# Changing a nanobody against a DUF1858 domain-containing protein

The target is a bacterial DUF1858 domain-containing protein.

Target sequence: MKKKKIEISLESNIMEIIENYPEAIEVFVEYNLPCVGCSAARYESIKDIVAEFGIDGDELIGKIKEGIN

Starting nanobody sequence: QVQLQESGGGLVQAGGSLRLSCAASGRTSSIIEYGWFRQAPGKEREFVATIAVRGGIAYYTDSVKGRFTISRDNAKNTVYLQMNSLKPDDTAVYYCAAVEIVRTGGRVAGLKEYWGQGTQVTVSS

Modelled complex:
């Protein structure tokens, strides 16, 4: 399936990012985040996940964007 | 292939406790997350808890926070759900899930989910 262009921001939905950019899975795994597979966590926004786990959201977004090219 | 088998379900009075187990077997080296879901009669299957294999960080649905704890025993390839302060609303079939990262040519291509057959938990008033 062809990737859709989506904006990647703090408001972005985790599942939407992963569906469009599977390479983002590795970034979430590197941050030890339990949000990539089991369904309810992946419906959260980046903002909610980084707040829950005390992660720098801008840094996470930057890492995701690097993996996309 | 990965197989998951739940156990530890049963009948318990409100306020009681149960510990569910999920034994994982097969090729588990690519599993990145385990989780627990539940499905009550006439309802959609809902998320309960997940745990990342790397680092062991857990995430819970709001209705179980402070009452349920997900954990892993790496040596036994077993995931647990400790359920305390049980309520009748917790009555459901509980399913274990595992998530495998799928790679093609060294690149991440997606995820594959594995599900157990479920174990019944019934909480009486």
């Amino acid at each position: 399936m062809k990737k859709k262009k989506i904006e990647i921001s703090l408001e972005s939905n985790i599942m939407e990012i992963i569906e469009n950019y599977p390479e983002a899975i590795e970034v979430f795994v590197e941050y030890n985040l339990p949000c990539v597979g089991c369904s309810a966590a992946r419906y959260e926004s980046i903002k909610d996940i980084v707040a829950e786990f005390g992660i720098d959201g801008d840094e996470l977004i930057g890492k995701i964007k690097e993996g996309i090219n | 292939q990965v197989q998951l088998q739940e156990s530890g379900g049963g009948l318990v009075q409100a306020g009681g406790s149960l510990r569910l187990s999920c034994a994982a077997s097969g090729r588990t080296s690519s599993i990145i997350e385990y989780g627990w879901f539940r499905q009550a009669p006439g309802k959609e299957r809902e998320f309960v808890a997940t745990i990342a294999v790397r680092g062991g960080i857990a995430y819970y649905t709001d209705s179980v926070k402070g009452r349920f704890t997900i954990s892993r025993d790496n040596a036994k390839n077993t995931v647990y759900l400790q359920m305390n302060s049980l309520k009748p609303d917790d009555t459901a079939v509980y399913y274990c899930a595992a998530v495998e990262i799928v790679r093609t040519g060294g690149r991440v291509a997606g995820l594959k989910e594995y599900w157990g057959q479920g174990t019944q938990v019934t909480v009486s008033s």

All structures and binding effects here are computed predictions, not experimental measurements.

Trial 1. I57R+V99T+I101L+K112Y changes the starting design, our first incumbent. Binder Ile57 rests against target Asn32, Pro34 and Phe53, Val99 against target Gly37 and Cys38, and Ile101 against target Ile25; Lys112 has no regular partner. The resulting sequence is predicted to bind far more loosely. No reliable pose emerges, so contacts cannot identify the culprit.

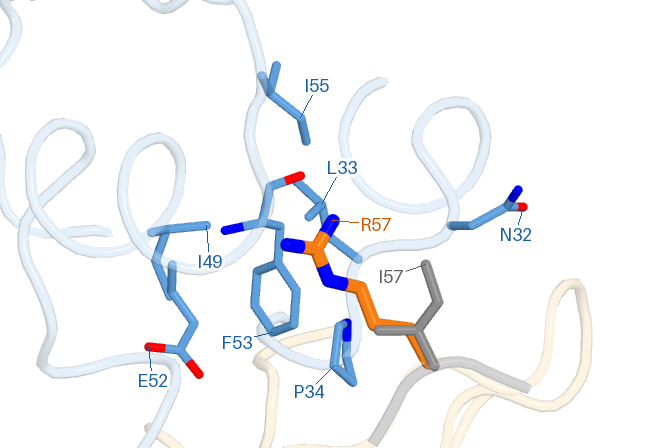
I57R overlaid on the earlier pose near target Asn32, Pro34 and Phe53, with the old side chain gray, the new one orange and target residues blue. Only one of the repeated predictions is pictured each time, with dashes for its possible hydrogen bonds; the text goes by what most predictions agree on, which may be fewer bonds.

Trial 2. R54L+V108Y replaces Arg54 in CDR2, which hydrogen-bonds to target Asn32 and the backbone of Val29 and Glu30, and Val108 in CDR3, which touches target Ile25 and Glu26. Our model estimates that the pair diminishes binding. Binder Tyr108 adds contact with target Pro22, but Leu54 only grazes Asn32. Leucine's side chain cannot donate hydrogen bonds, a likely part of the cost.

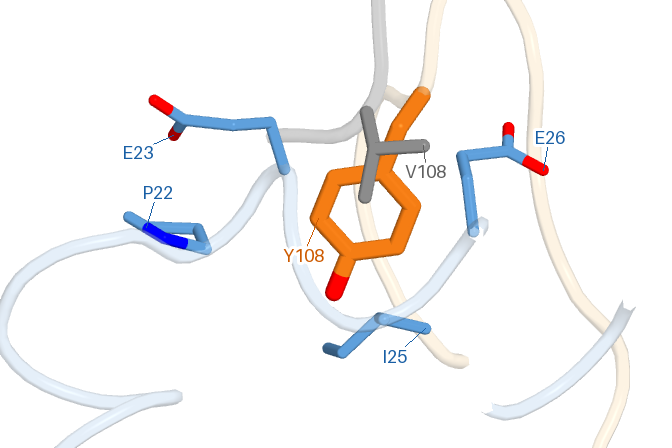
V108Y beside target Pro22, Ile25 and Glu26.

Trial 3. E33R+Y59N alters Glu33 in CDR1, which hydrogen-bonds to the target backbone from Cys35 to Gly37, and Tyr59 in CDR2, which contacts target Ala41, Glu52 and Phe53 and hydrogen-bonds to Glu44. Introduced into this binder, the pair is a large predicted setback for binding. The complex cannot be modelled confidently. Backbone NH groups suit a carboxylate, so arginine probably mismatches this loop, though losing the tyrosine may also matter.

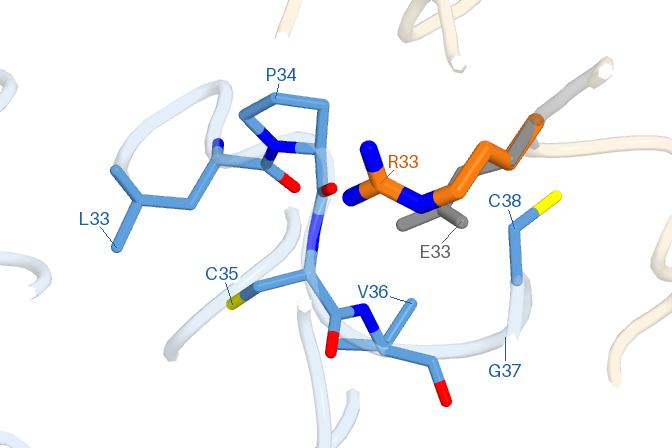
E33R overlaid on the earlier pose beside target Leu33 to Cys38.

Trial 4. V108A+E113L changes binder Val108, which lies against target Ile25 and Glu26, and Glu113, which forms a salt bridge with target Arg42. The sequence containing both is predicted to bind more tightly and becomes the incumbent. Ala108 retains only target Glu26, and Leu113 finds no lasting partner, while binder Leu111 gains target Val36. These contacts do not readily explain the gain, but the salt bridge appears dispensable.

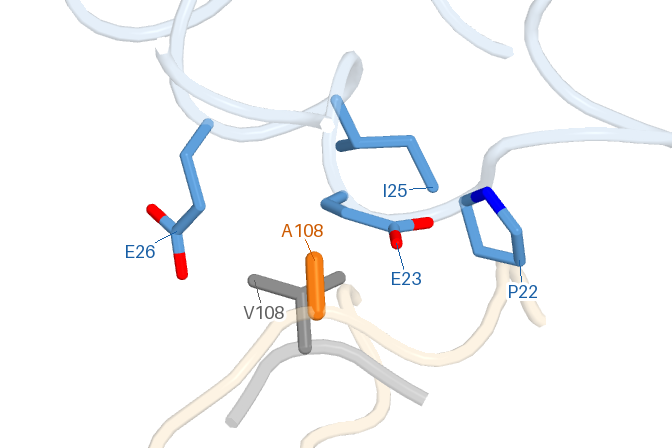
V108A beside target Ile25 and Glu26.

Trial 5. Y34I+I101L+G106N+R107K involves binder Tyr34 and Gly106, which brush target Cys38 and Glu26 respectively, Ile101 on target Ile25, and Arg107, hydrogen-bonded to the target's Gly67 backbone. Our model estimates essentially unchanged binding, so the incumbent stays. Leu101 preserves the hydrophobic contact, while Lys107 loses the hydrogen bond, suggesting that this bond contributes little.

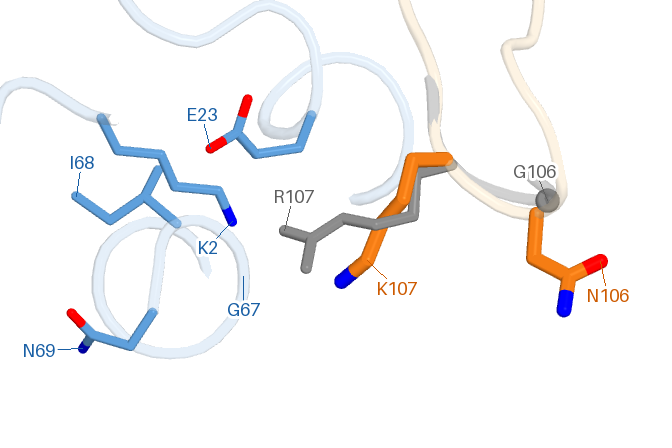
R107K+G106N near target Glu23 and Gly67.

Trial 6. E33D+G35T+R54F+R103Y replaces the binder's backbone-binding Glu33 and Arg54, along with Gly35, which skims target Cys38, and Arg103, salt-bridged to target Glu26. Together they are a predicted setback for binding. Asp33 still touches target Pro34, but the hydrogen bonds and salt bridge at these positions disappear. Aspartate is probably too short, and the aromatic rings lack arginine's charge and array of donors.

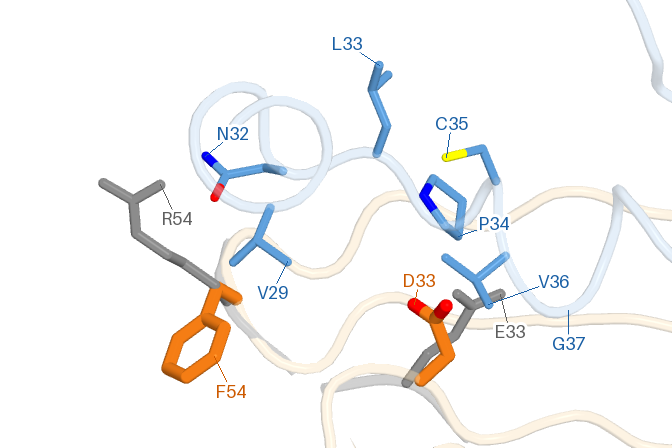
E33D+R54F near target Val29, Asn32, Pro34 and Val36.

Trial 7. Y34G+V53W changes binder Tyr34, in marginal contact with target Cys38, and Val53, which has no consistent partner. This sequence is predicted to bind about as tightly as the incumbent and is not kept. Neither new residue engages the target, which may explain why such big changes in size are tolerated.

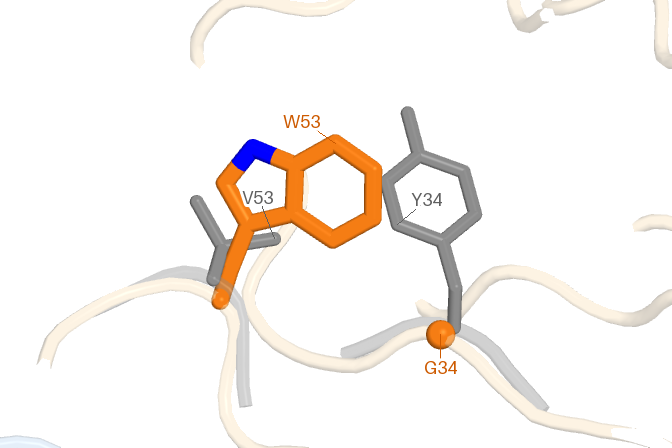
Y34G+V53W, with no target residue close enough to draw.

Trial 8. Y34G+I57M+G106D+L111F changes the binder's lightly engaged Tyr34 and Gly106, Ile57 on target Asn32, Pro34 and Phe53, and Leu111 on target Ile25 and Val36. Our model estimates that the set boosts binding, and all four changes carry forward. Phe111 keeps leucine's partners and adds target Ile18 and Gly37, while Met57 trades target Pro34 for Leu33. The larger ring plausibly covers this hydrophobic patch more fully, although its contribution is not isolated.

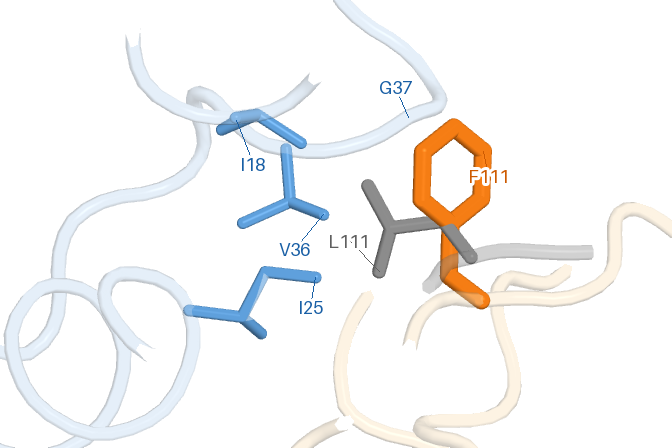
L111F among target Ile18, Ile25, Val36 and Gly37.

Trial 9. A58T+A108P+F111L+L113E alters the binder's peripheral Ala58 and Leu113, Phe111 on the hydrophobic patch, and Ala108, whose backbone now hydrogen-bonds to target Glu26. In this binder, the combination is a computed setback for binding. Pro108 loses that bond, as expected without a backbone NH, and Leu111 loses target Gly37. Glu113 restores the salt bridge to target Arg42, apparently without making up the difference.

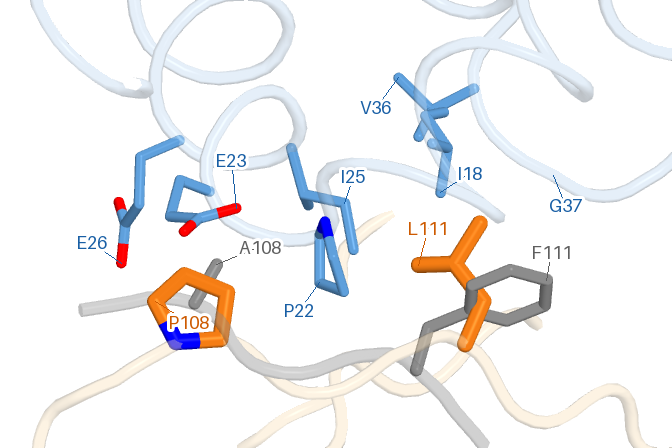
F111L+A108P near target Ile18, Ile25, Glu26 and Gly37.

Trial 10. Y59T+G110L replaces binder Tyr59, which spans target Ala41, Glu44, Glu52 and Phe53, and Gly110, just within reach of target Pro22 and Ile25. The sequence containing them is predicted to bind much more loosely. There is no dependable pose to inspect. Threonine may be too small to replace the ring, or leucine may crowd a position suited to glycine.

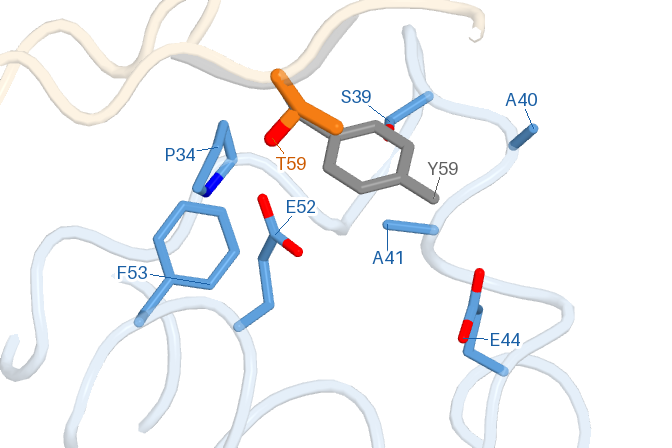
Y59T overlaid on the earlier pose near target Ala41, Glu44, Glu52 and Phe53.

Trial 11. E33D+R54Q changes binder Glu33, now hydrogen-bonded along the target backbone from Cys35 to Cys38, and Arg54, bonded to the backbone of target Val29 and Glu30. Our model estimates that the pair weakens binding. Asp33 keeps a backbone bond only to target Val36; Gln54 bonds to target Val29 and Asn32 but loses Glu30. Both replacements are polar but shorter, suggesting that reach matters alongside chemistry.

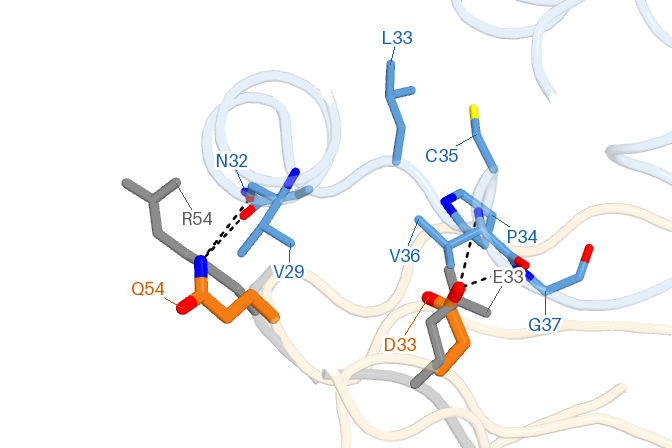
E33D+R54Q beside target Val29, Asn32 and Val36.

Trial 12. A52V+R54Q+A98Y+R103S changes binder Ala52 on target Pro34, Arg54 on target Val29 and Glu30, Ala98 near target Cys38, and Arg103, paired with target Glu26. Introduced together, they are a large predicted setback for binding. Gln54 again loses target Glu30, and Ser103 drops the salt bridge, although binder Arg107 takes it over. Val52 gains contacts, yet binder Glu33 loses its bond to target Cys38, so added bulk may disturb the loop's fit.

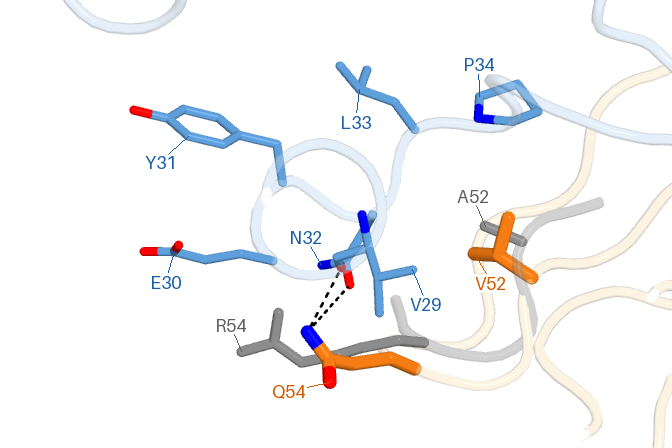
R54Q+A52V along target Val29 to Pro34.

Trial 13. G34Q+V99T replaces binder Gly34, which grazes target Cys38, and Val99, which lies against target Gly37 and Cys38. This sequence is predicted to bind more tightly and becomes the incumbent. Thr99 contacts target Val36 and Gly37 and hydrogen-bonds to the Cys38 backbone, while binder Leu113 settles onto the same loop. Gln34 remains marginal, so the likelier contributor is threonine, which offers a hydroxyl within valine's shape.

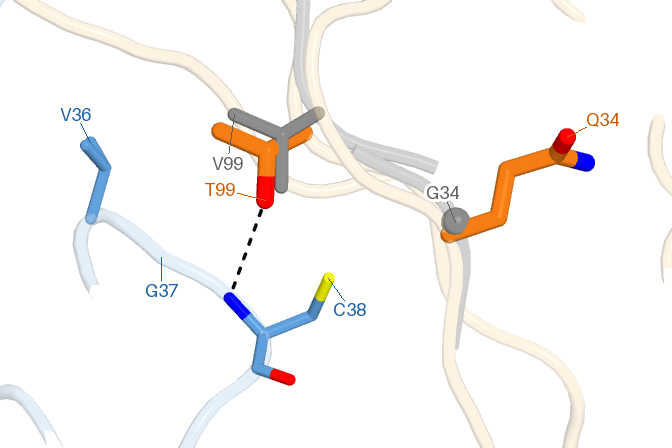
V99T+G34Q beside target Val36, Gly37 and Cys38.

Trial 14. R54N+D106Q+A109V+L113A changes the binder's backbone-binding Arg54, Asp106 and Ala109 at the fringes of target Glu26 and Pro22, and Leu113 on target Gly37 and Cys38. Our model estimates diminished binding. Asn54 merely brushes target Asn32, and Ala113 loses its contacts. Both side chains are probably too short for their former partners.

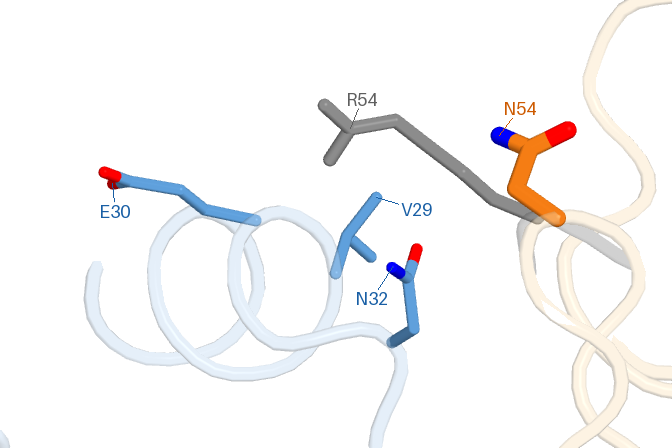
R54N near target Val29, Glu30 and Asn32.

Trial 15. R54N+G110R replaces binder Arg54, bonded to target Val29 and Glu30, and Gly110, which skims target Pro22 and Ile25. Here the pair is a large predicted setback for binding. Asn54 again loses the backbone bonds, Arg110 gains nothing, and binder Thr50 loses its bond to target Cys38. The steeper fall than in trial 14 suggests, with trial 10, that position 110 tolerates bulk poorly.

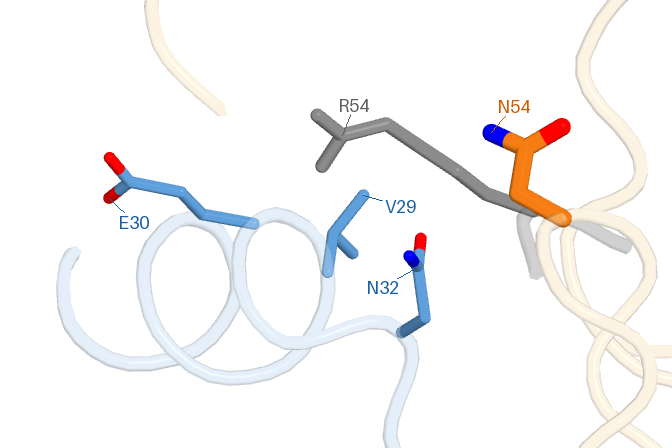
R54N with target Val29, Glu30 and Asn32.

Trial 16. I51Y+Y59P+I101V+D106S changes the binder's peripheral Ile51 and Asp106, Ile101 on target Ile25, and Tyr59 on target Ala41, Glu44, Glu52 and Phe53. The resulting sequence is predicted to bind far more loosely. Val101 keeps its contact, but Pro59 touches only target Pro34, and binder Glu33 loses backbone bonds to target Cys35 and Val36. Removing the tyrosine may unsettle the wider interface.

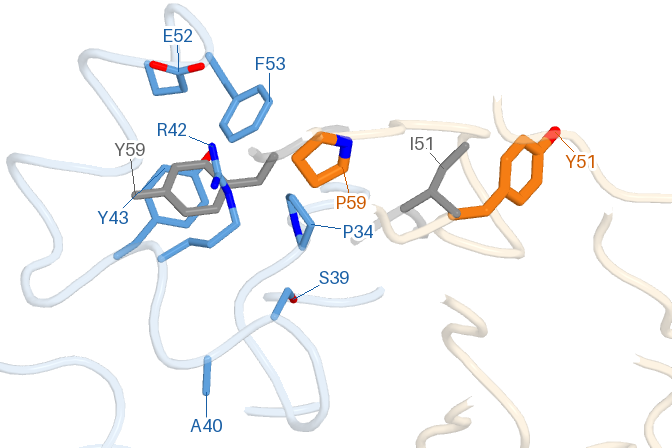
Y59P+I51Y near target Pro34, Glu52 and Phe53.

Trial 17. E33A+M57I replaces binder Glu33, bonded to target Cys35 through Cys38, and Met57, which contacts target Asn32, Leu33 and Phe53. Our model estimates that the pair greatly diminishes binding. Ala33 scarcely reaches target Pro34, and Ile57 loses target Leu33. Since earlier incumbents carry Ile57, the missing carboxylate is the likelier main cause.

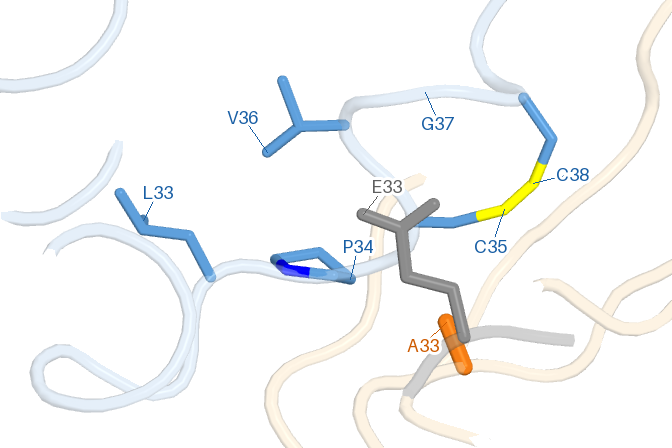
E33A beside target Leu33 to Cys38.

Trial 18. R54L+F111L changes binder Arg54, bonded to target Val29 and Glu30, and Phe111, which covers target Ile18, Ile25, Val36 and Gly37. Introduced into the incumbent, the pair is a large predicted setback for binding. Leu54 makes no hydrogen bonds, and Leu111 gives up target Ile18 and Gly37. Weakening separate anchors at once probably compounds the loss.

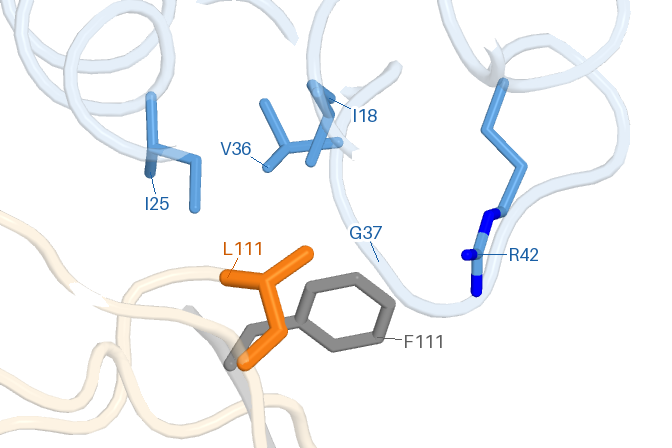
F111L among target Ile18, Ile25, Val36 and Gly37.

The best design overall comes from trial 13 and carries Y34Q+I57M+V99T+G106D+V108A+L111F+E113L relative to the start. It is predicted to bind far better than the starting nanobody, with a confidently modelled interface.

Final sequence: QVQLQESGGGLVQAGGSLRLSCAASGRTSSIIEQGWFRQAPGKEREFVATIAVRGGMAYYTDSVKGRFTISRDNAKNTVYLQMNSLKPDDTAVYYCAATEIVRTGDRAAGFKLYWGQGTQVTVSS

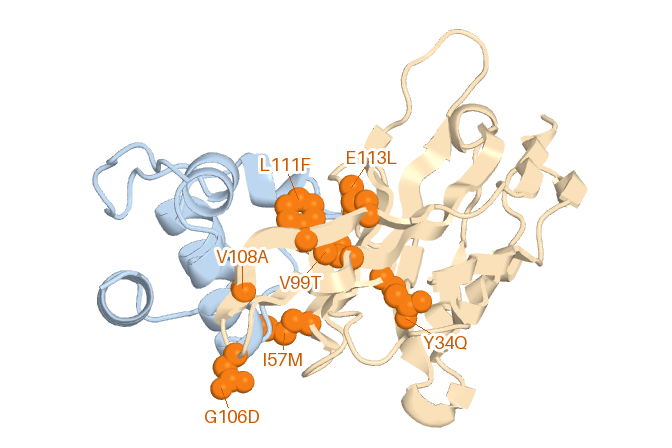
The final complex, with the target pale blue, the binder pale orange and side chains that differ from the start as orange spheres.

The predictions favor a binder that hydrogen-bonds to this target's backbone. Binder Glu33 supplies a carboxylate long enough to engage the target's Cys35 to Cys38 loop, supported by Thr50 and Thr99. Binder Arg54 offers a long donor to target Val29 and Glu30 at the end of a helix, while Tyr59 combines aromatic packing on target Phe53 with a hydrogen bond to Glu44.

Around these anchors, the favored binder has aromatic Phe111 over target Ile18, Ile25 and Val36, flexible Met57, hydrophobic Leu113, and small Ala108 with its backbone NH available. These preferences are inferred from combined changes. Binder positions 34 and 53 appear permissive, and the salt bridge to target Arg42 seems unnecessary. The predictions disfavor shortening binder residues 33, 54 or 59, reversing the charge at 33, and, less certainly, placing proline at 108 or bulk at 110.